The starting design was a 124-residue nanobody that sat against a bacterial HicB-like antitoxin domain protein, gripping a helix with one surface and a strand with another.

Target sequence: MKDRKVEKVLKYTVVFEPSEEGGYVASVPVLPGCLSQGETFEEATKMIKDAISGYLVVLKEKGEEIPKESGEVVISKVEVYGPSL

Starting nanobody: EVQLVESGGGLVQPGGSLRLSCAASGFTFSDYHTGWFRQAPGQEREFVALIFGYTGNTDYSDSAKGRFTISRDNAKNTVYLQMNSLKPEDTGVYFCAAIEIGGGGDSGIRNRYWGQGTQVTVSS

Predicted structure:
Amino acid sequence: MKDRKVEKVLKYTVVFEPSEEGGYVASVPVLPGCLSQGETFEEATKMIKDAISGYLVVLKEKGEEIPKESGEVVISKVEVYGPSL
Amino acid sequence: EVQLVESGGGLVQPGGSLRLSCAASGFTFSDYHTGWFRQAPGQEREFVALIFGYTGNTDYSDSAKGRFTISRDNAKNTVYLQMNSLKPEDTGVYFCAAIEIGGGGDSGIRNRYWGQGTQVTVSS
């Protein structure tokens, strides 16, 4: 048994961070708990695309709203005075 | 062609366990999320569990979380649902599903495939 669904391409900002174990951990700011990792950037990218796809399917099947990015995301570093190390 | 065949359903007492199997063919697991849905008479089909195609990550409905475990055996092309602590409200027909991951070239149409279902009845 087969059905077809019309789905649009959605875009999400992904943050990649080097892992202490090697490789990268990928996270998605507007999708809480949507994480993956890979030994290379290319692998981590494949992993997070899969994770996003599955995350969105589950949200839709639970009847929950699909988060969308409402504008351009800006990632920046800011300087602050910190306590002595 | 994508084919999904469920088995392992049956009659069980409350508190009991069952293990469902879904024999899959005609696709590669890395290209599809696979999972389980259930339907009680007169109700809409509801999500139970999903295992992600490439990562193997899992997620569950609120009612299944903590009691059910989805897994797969890539060598046998089989997806499993281990159901523990079964309750009468778990009664229904359980369907295996395969959901396309990739962006299709045909205007975003994505195929979903369903098995014929296996009956699970939880009753004293």

All structures and outcomes here were computed, not measured, with each effect inferred by comparing predicted interfaces. Residues are numbered sequentially along each chain, not by an antibody scheme.

The nanobody's His33 in CDR1, Phe47 in the framework, and Leu50 and Phe52 in CDR2 covered the target helix around Gly54 and Val58. CDR3 and the neighboring Trp114 ran along target residues Met1 to Glu7, pairing backbone to backbone. Each step below changed the parent, meaning the best design up to that point.

The first substitution, D59F in CDR2, made predicted binding much weaker. Asp59 had rested against the target's Val58, and the variant could not be placed reliably. A large ring may have fitted poorly there, even beside a hydrophobic neighbor.

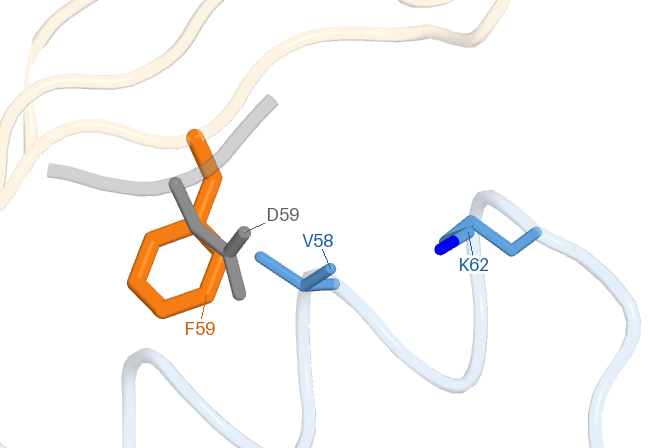
D59F beside target Val58 and Lys62, with the old side chain in gray, the new one in orange and target residues in blue. In every panel, a dashed line is a polar contact in that particular model; some don't hold up in repeat predictions, and the text doesn't count them.

I109Y and N111D, both in CDR3, left predicted binding essentially unchanged. Tyr109 kept isoleucine's contact with target Arg4 and also reached Val6, while Asp111 stayed against target Lys2 and added salt bridges to Lys2 and Arg4. The extra contacts brought no clear benefit, and the parent was retained.

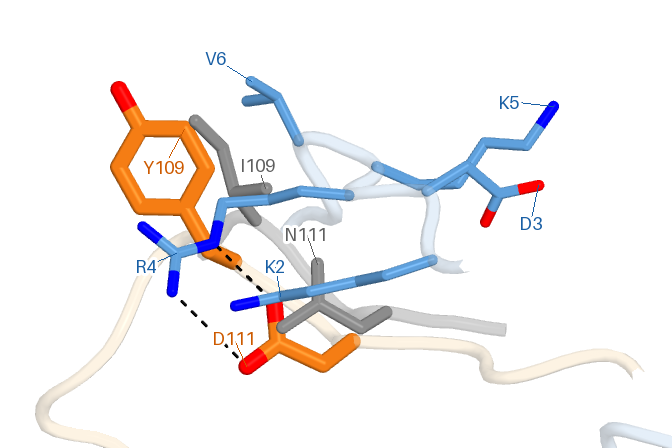
I109Y and N111D along the target strand from Lys2 to Val6.

With G102E, the nanobody was predicted to bind more tightly. This CDR3 glycine had no stable partner, whereas glutamate reached the target's Lys49 and formed a salt bridge, a likely source of the gain. The variant became the parent.

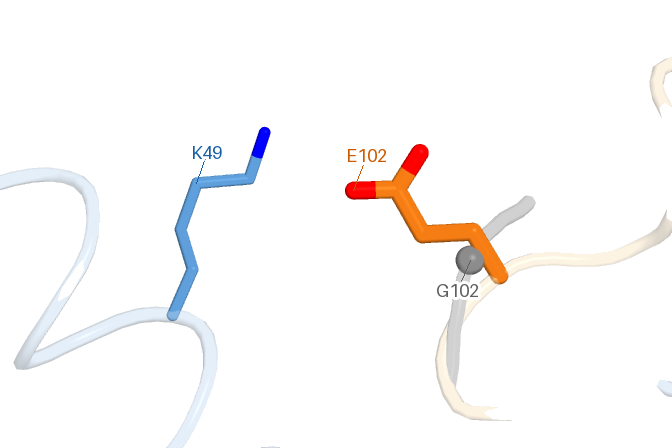
G102E with target Lys49.

Combining Y54F and G108P reduced predicted binding. Phe54 still lay against target Lys46, Met47 and Asp50, but lacked the hydroxyl for tyrosine's hydrogen bond to Glu43. Pro108 preserved glycine's backbone bond to target Glu7, and the binder's Gly53 gained one to Asp50. Either the lost hydroxyl or a stiffer CDR3 could have been responsible.

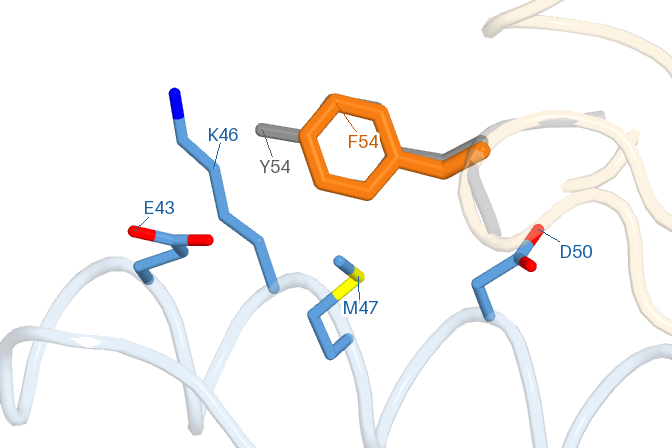
Y54F among target Glu43, Lys46, Met47 and Asp50.

The CDR3 charge reversal R112E was computed to be unfavorable. The backbone bond to target Asp3 and the contact with Lys5 survived, but arginine's salt bridge to Glu61 disappeared. Glutamate also sat near the target's Asp3 and Glu7, so attraction had probably given way to repulsion.

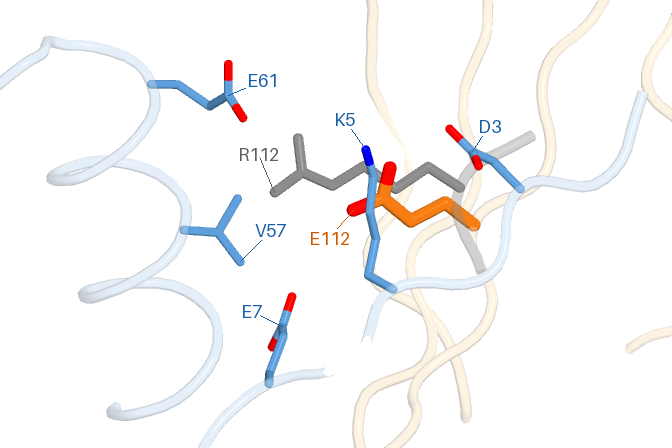
R112E with target Asp3, Lys5, Glu7 and Glu61.

F52H together with N111D gave far weaker predicted binding. No dependable pose emerged to show what became of Phe52's contacts with target Ala51, Gly54 and Tyr55, or Asn111's with Lys2. Because Asp111 had been tolerated in another pair, suspicion fell on putting a polar histidine against a largely nonpolar patch.

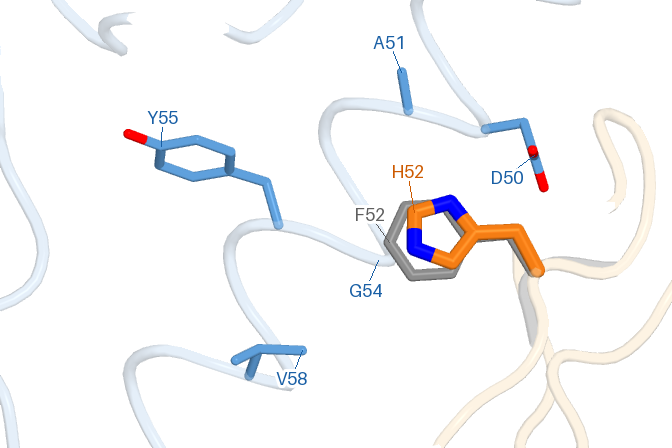
F52H facing target Ala51, Gly54 and Tyr55.

The CDR2 pair L50V and F52T sharply reduced predicted binding. In the parent, Leu50 touched target Val57 and Val58 while Phe52 covered the adjoining helix surface. Shorter, branched side chains may have failed to span the gap, although the variant's placement was too uncertain to confirm this.

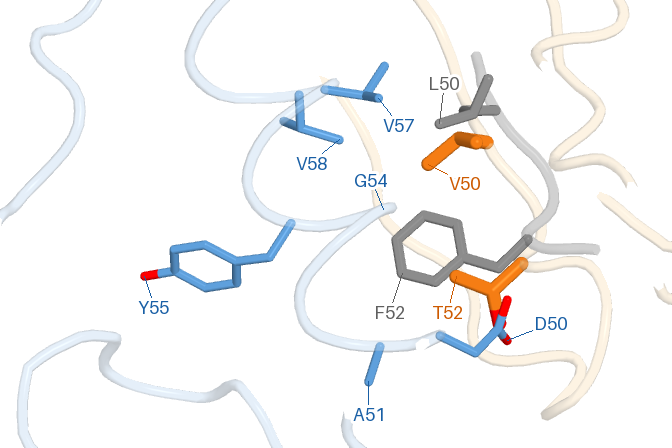
L50V and F52T near target Ala51, Gly54, Tyr55, Val57 and Val58.

L50K with Y113F was computed to be strongly unfavorable and yielded no convincing complex. Burying a lysine charge against the target valines that Leu50 had covered would plausibly be costly. However, Tyr113 in CDR3, which had leaned on target Lys2, lost its hydroxyl in the same step and may have contributed.

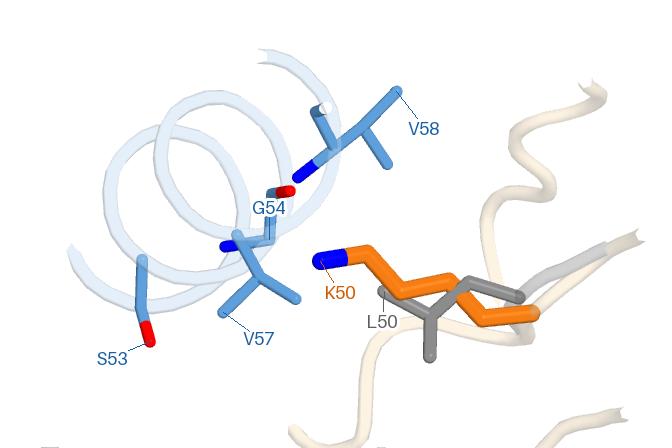
L50K laid onto the parent's pose, beside target Val57 and Val58.

I101N and I109Y together improved predicted binding. In CDR3, Ile101 had only grazed target Asp50 and Ser53, whereas asparagine offered this polar spot an amide and hydrogen-bonded to Asp50. Tyr109 again extended its position's contact from target Arg4 to Val6. The gain came despite the binder's Arg112 lying near the like-charged target Lys5. Neither substitution was tested alone, and both were carried forward.

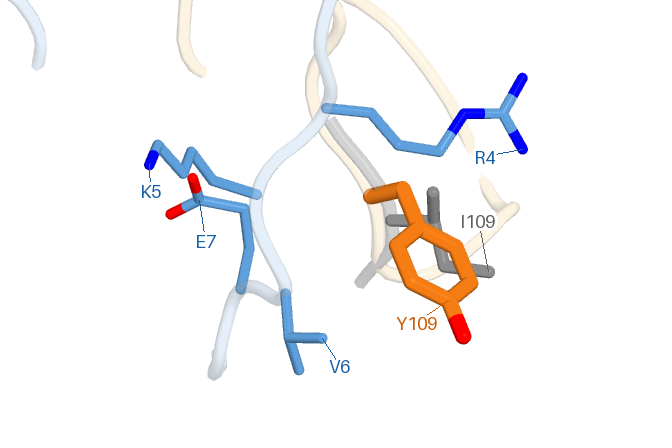
I109Y alongside target Arg4 through Glu7.

A variant carrying H33N and F52L was predicted to bind much more weakly. His33 had nestled against the helix, hydrogen-bonding to target Ser53 and the backbone of Gly54, next to the patch under Phe52. Replacing both rings with smaller groups probably loosened that fit, though no trustworthy pose was available to inspect.

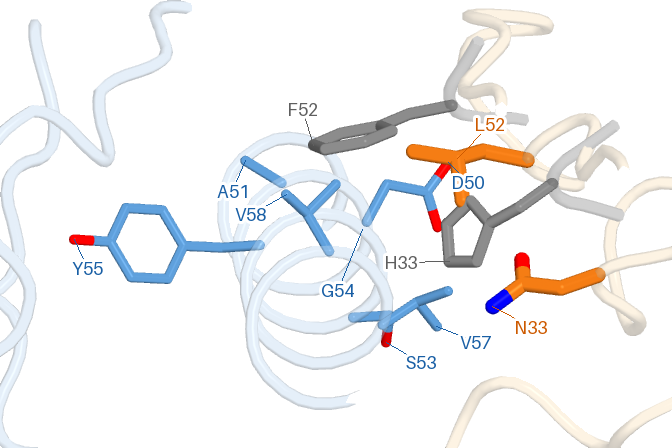
H33N and F52L around target Asp50, Ser53, Gly54 and Tyr55.

After E102R, predicted binding was far weaker, with no settled position for the nanobody. In this parent Glu102 only brushed target Ser53 and no longer showed its salt bridge, so direct contacts did not explain the loss. Arginine may have been repelled by the target's Lys46 and Lys49.

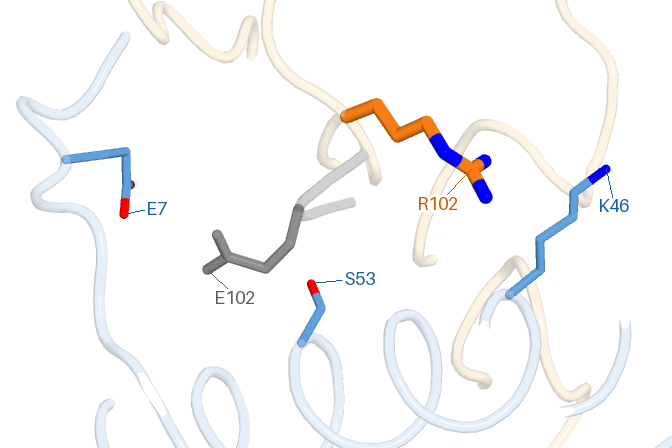
E102R laid onto the parent's pose, with target Glu7, Lys46 and Ser53.

Pairing D59T with R112E greatly reduced predicted binding. By now the parent's Asp59 formed a salt bridge with target Lys62, and its Arg112 formed one with Glu61. The variant, whose pose was uncertain, lacked the charges needed for either bridge, which may explain why it fared worse than R112E alone had earlier.

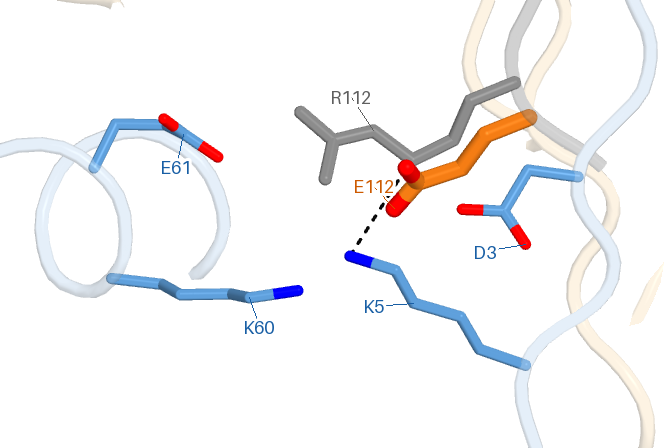
R112E near target Asp3, Lys5, Lys60 and Glu61.

T55V and D59H in CDR2 were computed to be highly unfavorable. Val55 kept the contact with target Met47 and the backbone bond to Asp50, but lost the hydrogen bond that threonine's hydroxyl made to Asp50. His59 still touched target Val58 but formed no salt bridge to Lys62. Packing apparently could not make up for the missing polar interactions.

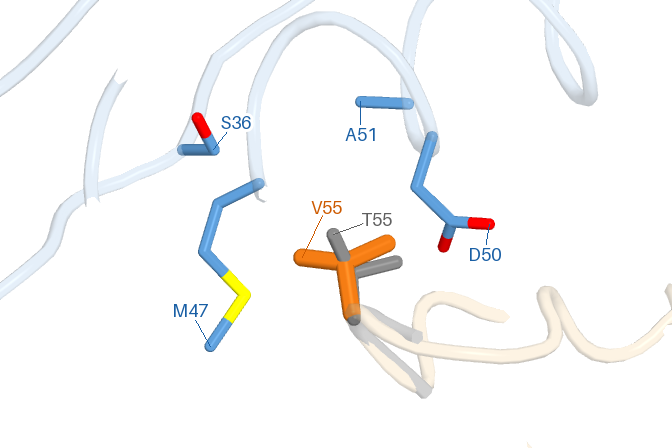
T55V beside target Met47, Asp50 and Ala51.

On its own, F52L made predicted binding much weaker. Phenylalanine had spread across target Ala51, Gly54, Tyr55 and Val58, while leucine reached only Gly54. A glycine leaves a shallow hollow on a helix, and a broad, nonpolar ring seems well suited to filling it. That reading also fits the earlier histidine and threonine variants.

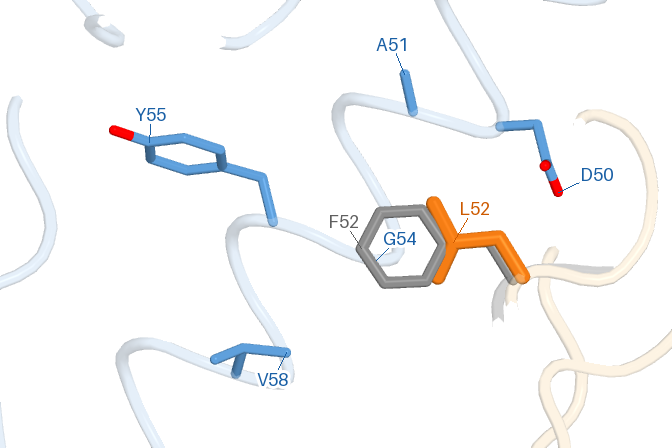
F52L facing target Ala51, Gly54, Tyr55 and Val58.

The D59I variant was predicted to bind far more weakly and had no reliable pose. Isoleucine could in principle pack against target Val58, but could not replace aspartate's pairing with Lys62. Every replacement tried here had removed the negative charge, suggesting that a small acidic side chain mattered.

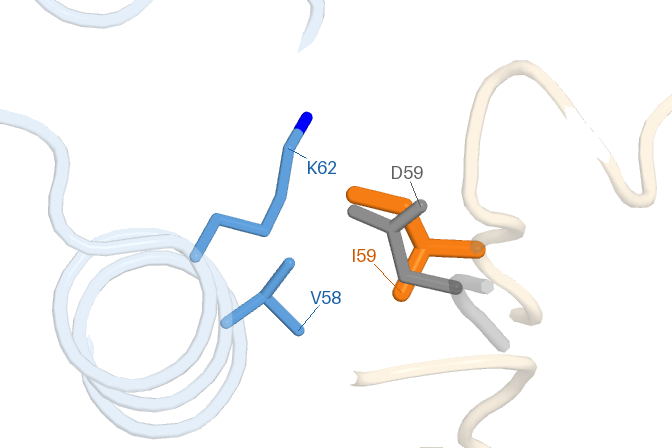
D59I with target Val58 and Lys62.

N101I and E102G, which restored the starting residues at both positions, strongly reduced predicted binding. Ile101 gave up the hydrogen bond to target Asp50 for a glancing contact, and Gly102 lost glutamate's light touch on Ser53. This supported the value of the polar pair without separating their contributions.

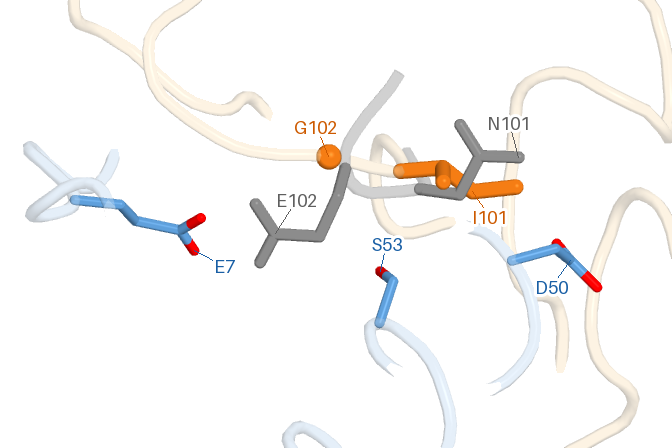
N101I and E102G near target Glu7, Asp50 and Ser53.

With L50R and Y54W, predicted binding was much weaker and the arrangement of the complex was unresolved. Like lysine before it, arginine brought a charge to the position facing target Val57 and Val58. Tryptophan also added bulk where Tyr54 had met target Lys46, Met47 and Asp50, so the cause remained ambiguous.

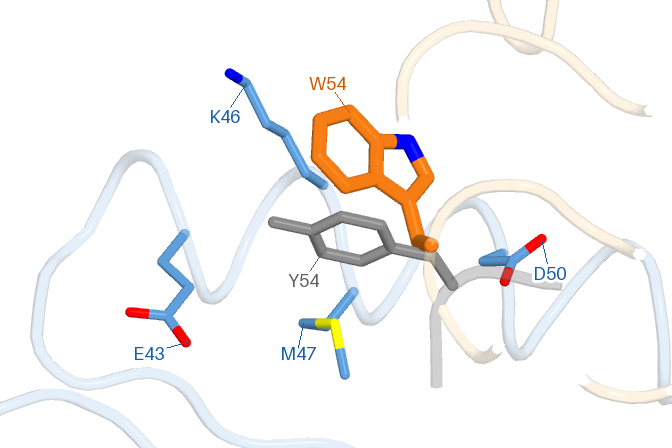
Y54W among target Glu43, Lys46, Met47 and Asp50.

G53E in CDR2 was computed to be very unfavorable. Glycine had made only faint contact with target Asp50, and glutamate put a second negative charge beside it. Elsewhere, the binder's Asn101 gained a hydrogen bond to target Ser53, and its Arg112 approached Lys60. Repulsion from Asp50 was a likely cause, perhaps along with lost backbone flexibility.

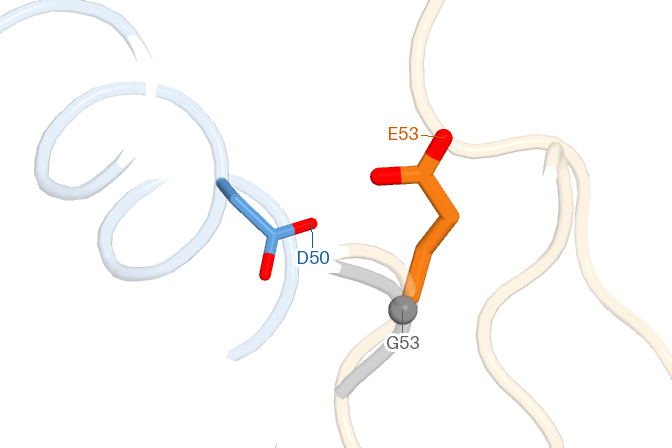
G53E next to target Asp50.

Y54R combined with N111D made predicted binding stronger. Arg54 lost tyrosine's contact with target Met47 but stayed against Lys46 and Asp50, keeping the backbone bond to Asp50. Asp111 replaced asparagine's hydrogen bond to target Arg4 with salt bridges to Lys2 and Arg4. Better charge matching may have helped, but those bridges had appeared earlier without a gain, so the credit belonged to the pair. Both were kept.

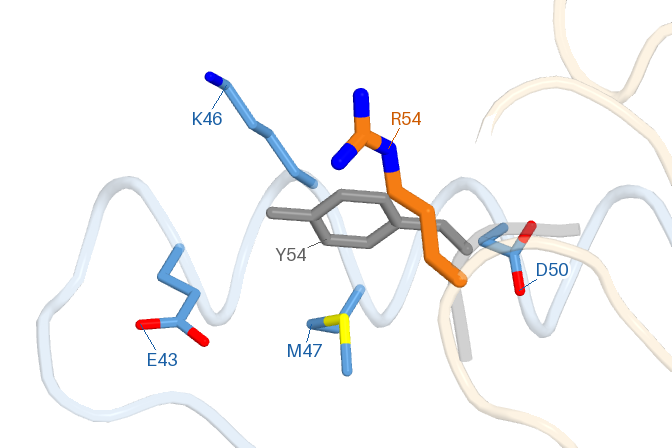
Y54R with target Glu43, Lys46, Met47 and Asp50.

The best design thus carried Y54R, I101N, G102E, I109Y and N111D. It was predicted to bind much more tightly than the starting nanobody, with moderate confidence in the modelled interface.

Final nanobody: EVQLVESGGGLVQPGGSLRLSCAASGFTFSDYHTGWFRQAPGQEREFVALIFGRTGNTDYSDSAKGRFTISRDNAKNTVYLQMNSLKPEDTGVYFCAAIENEGGGDSGYRDRYWGQGTQVTVSS

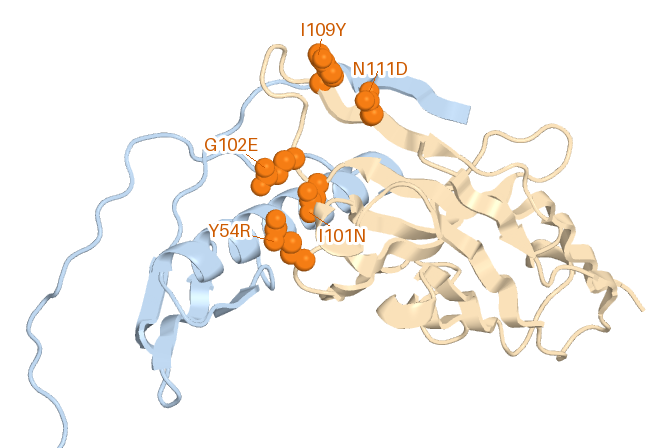
The final complex, with the target in pale blue, the binder in pale orange and side chains that differ from the start as orange spheres.

Against this target, the predictions favor a binder that covers the helix from Ala51 to Val58 with nonpolar side chains, most clearly a phenylalanine at binder position 52, with leucine at 50 beside it. Around that core they favor hydrogen-bonding residues, with the binder's His33 meeting target Ser53 and its Thr55 and Asn101 meeting Asp50, although these positions were only changed in pairs. They also favor acidic side chains at binder positions 59 and 102, and an arginine at 112 facing target Glu61. Along the target strand, the best design kept the CDR3 backbone pairing, with Tyr109 over Arg4 and Val6 and Asp111 beside Lys2 and Arg4. The changes to avoid, by these predictions, are shrinking the ring at 52, placing a positive charge at 50, putting an acid at 53, removing the acid at 59, and reversing the charge at 102 or 112.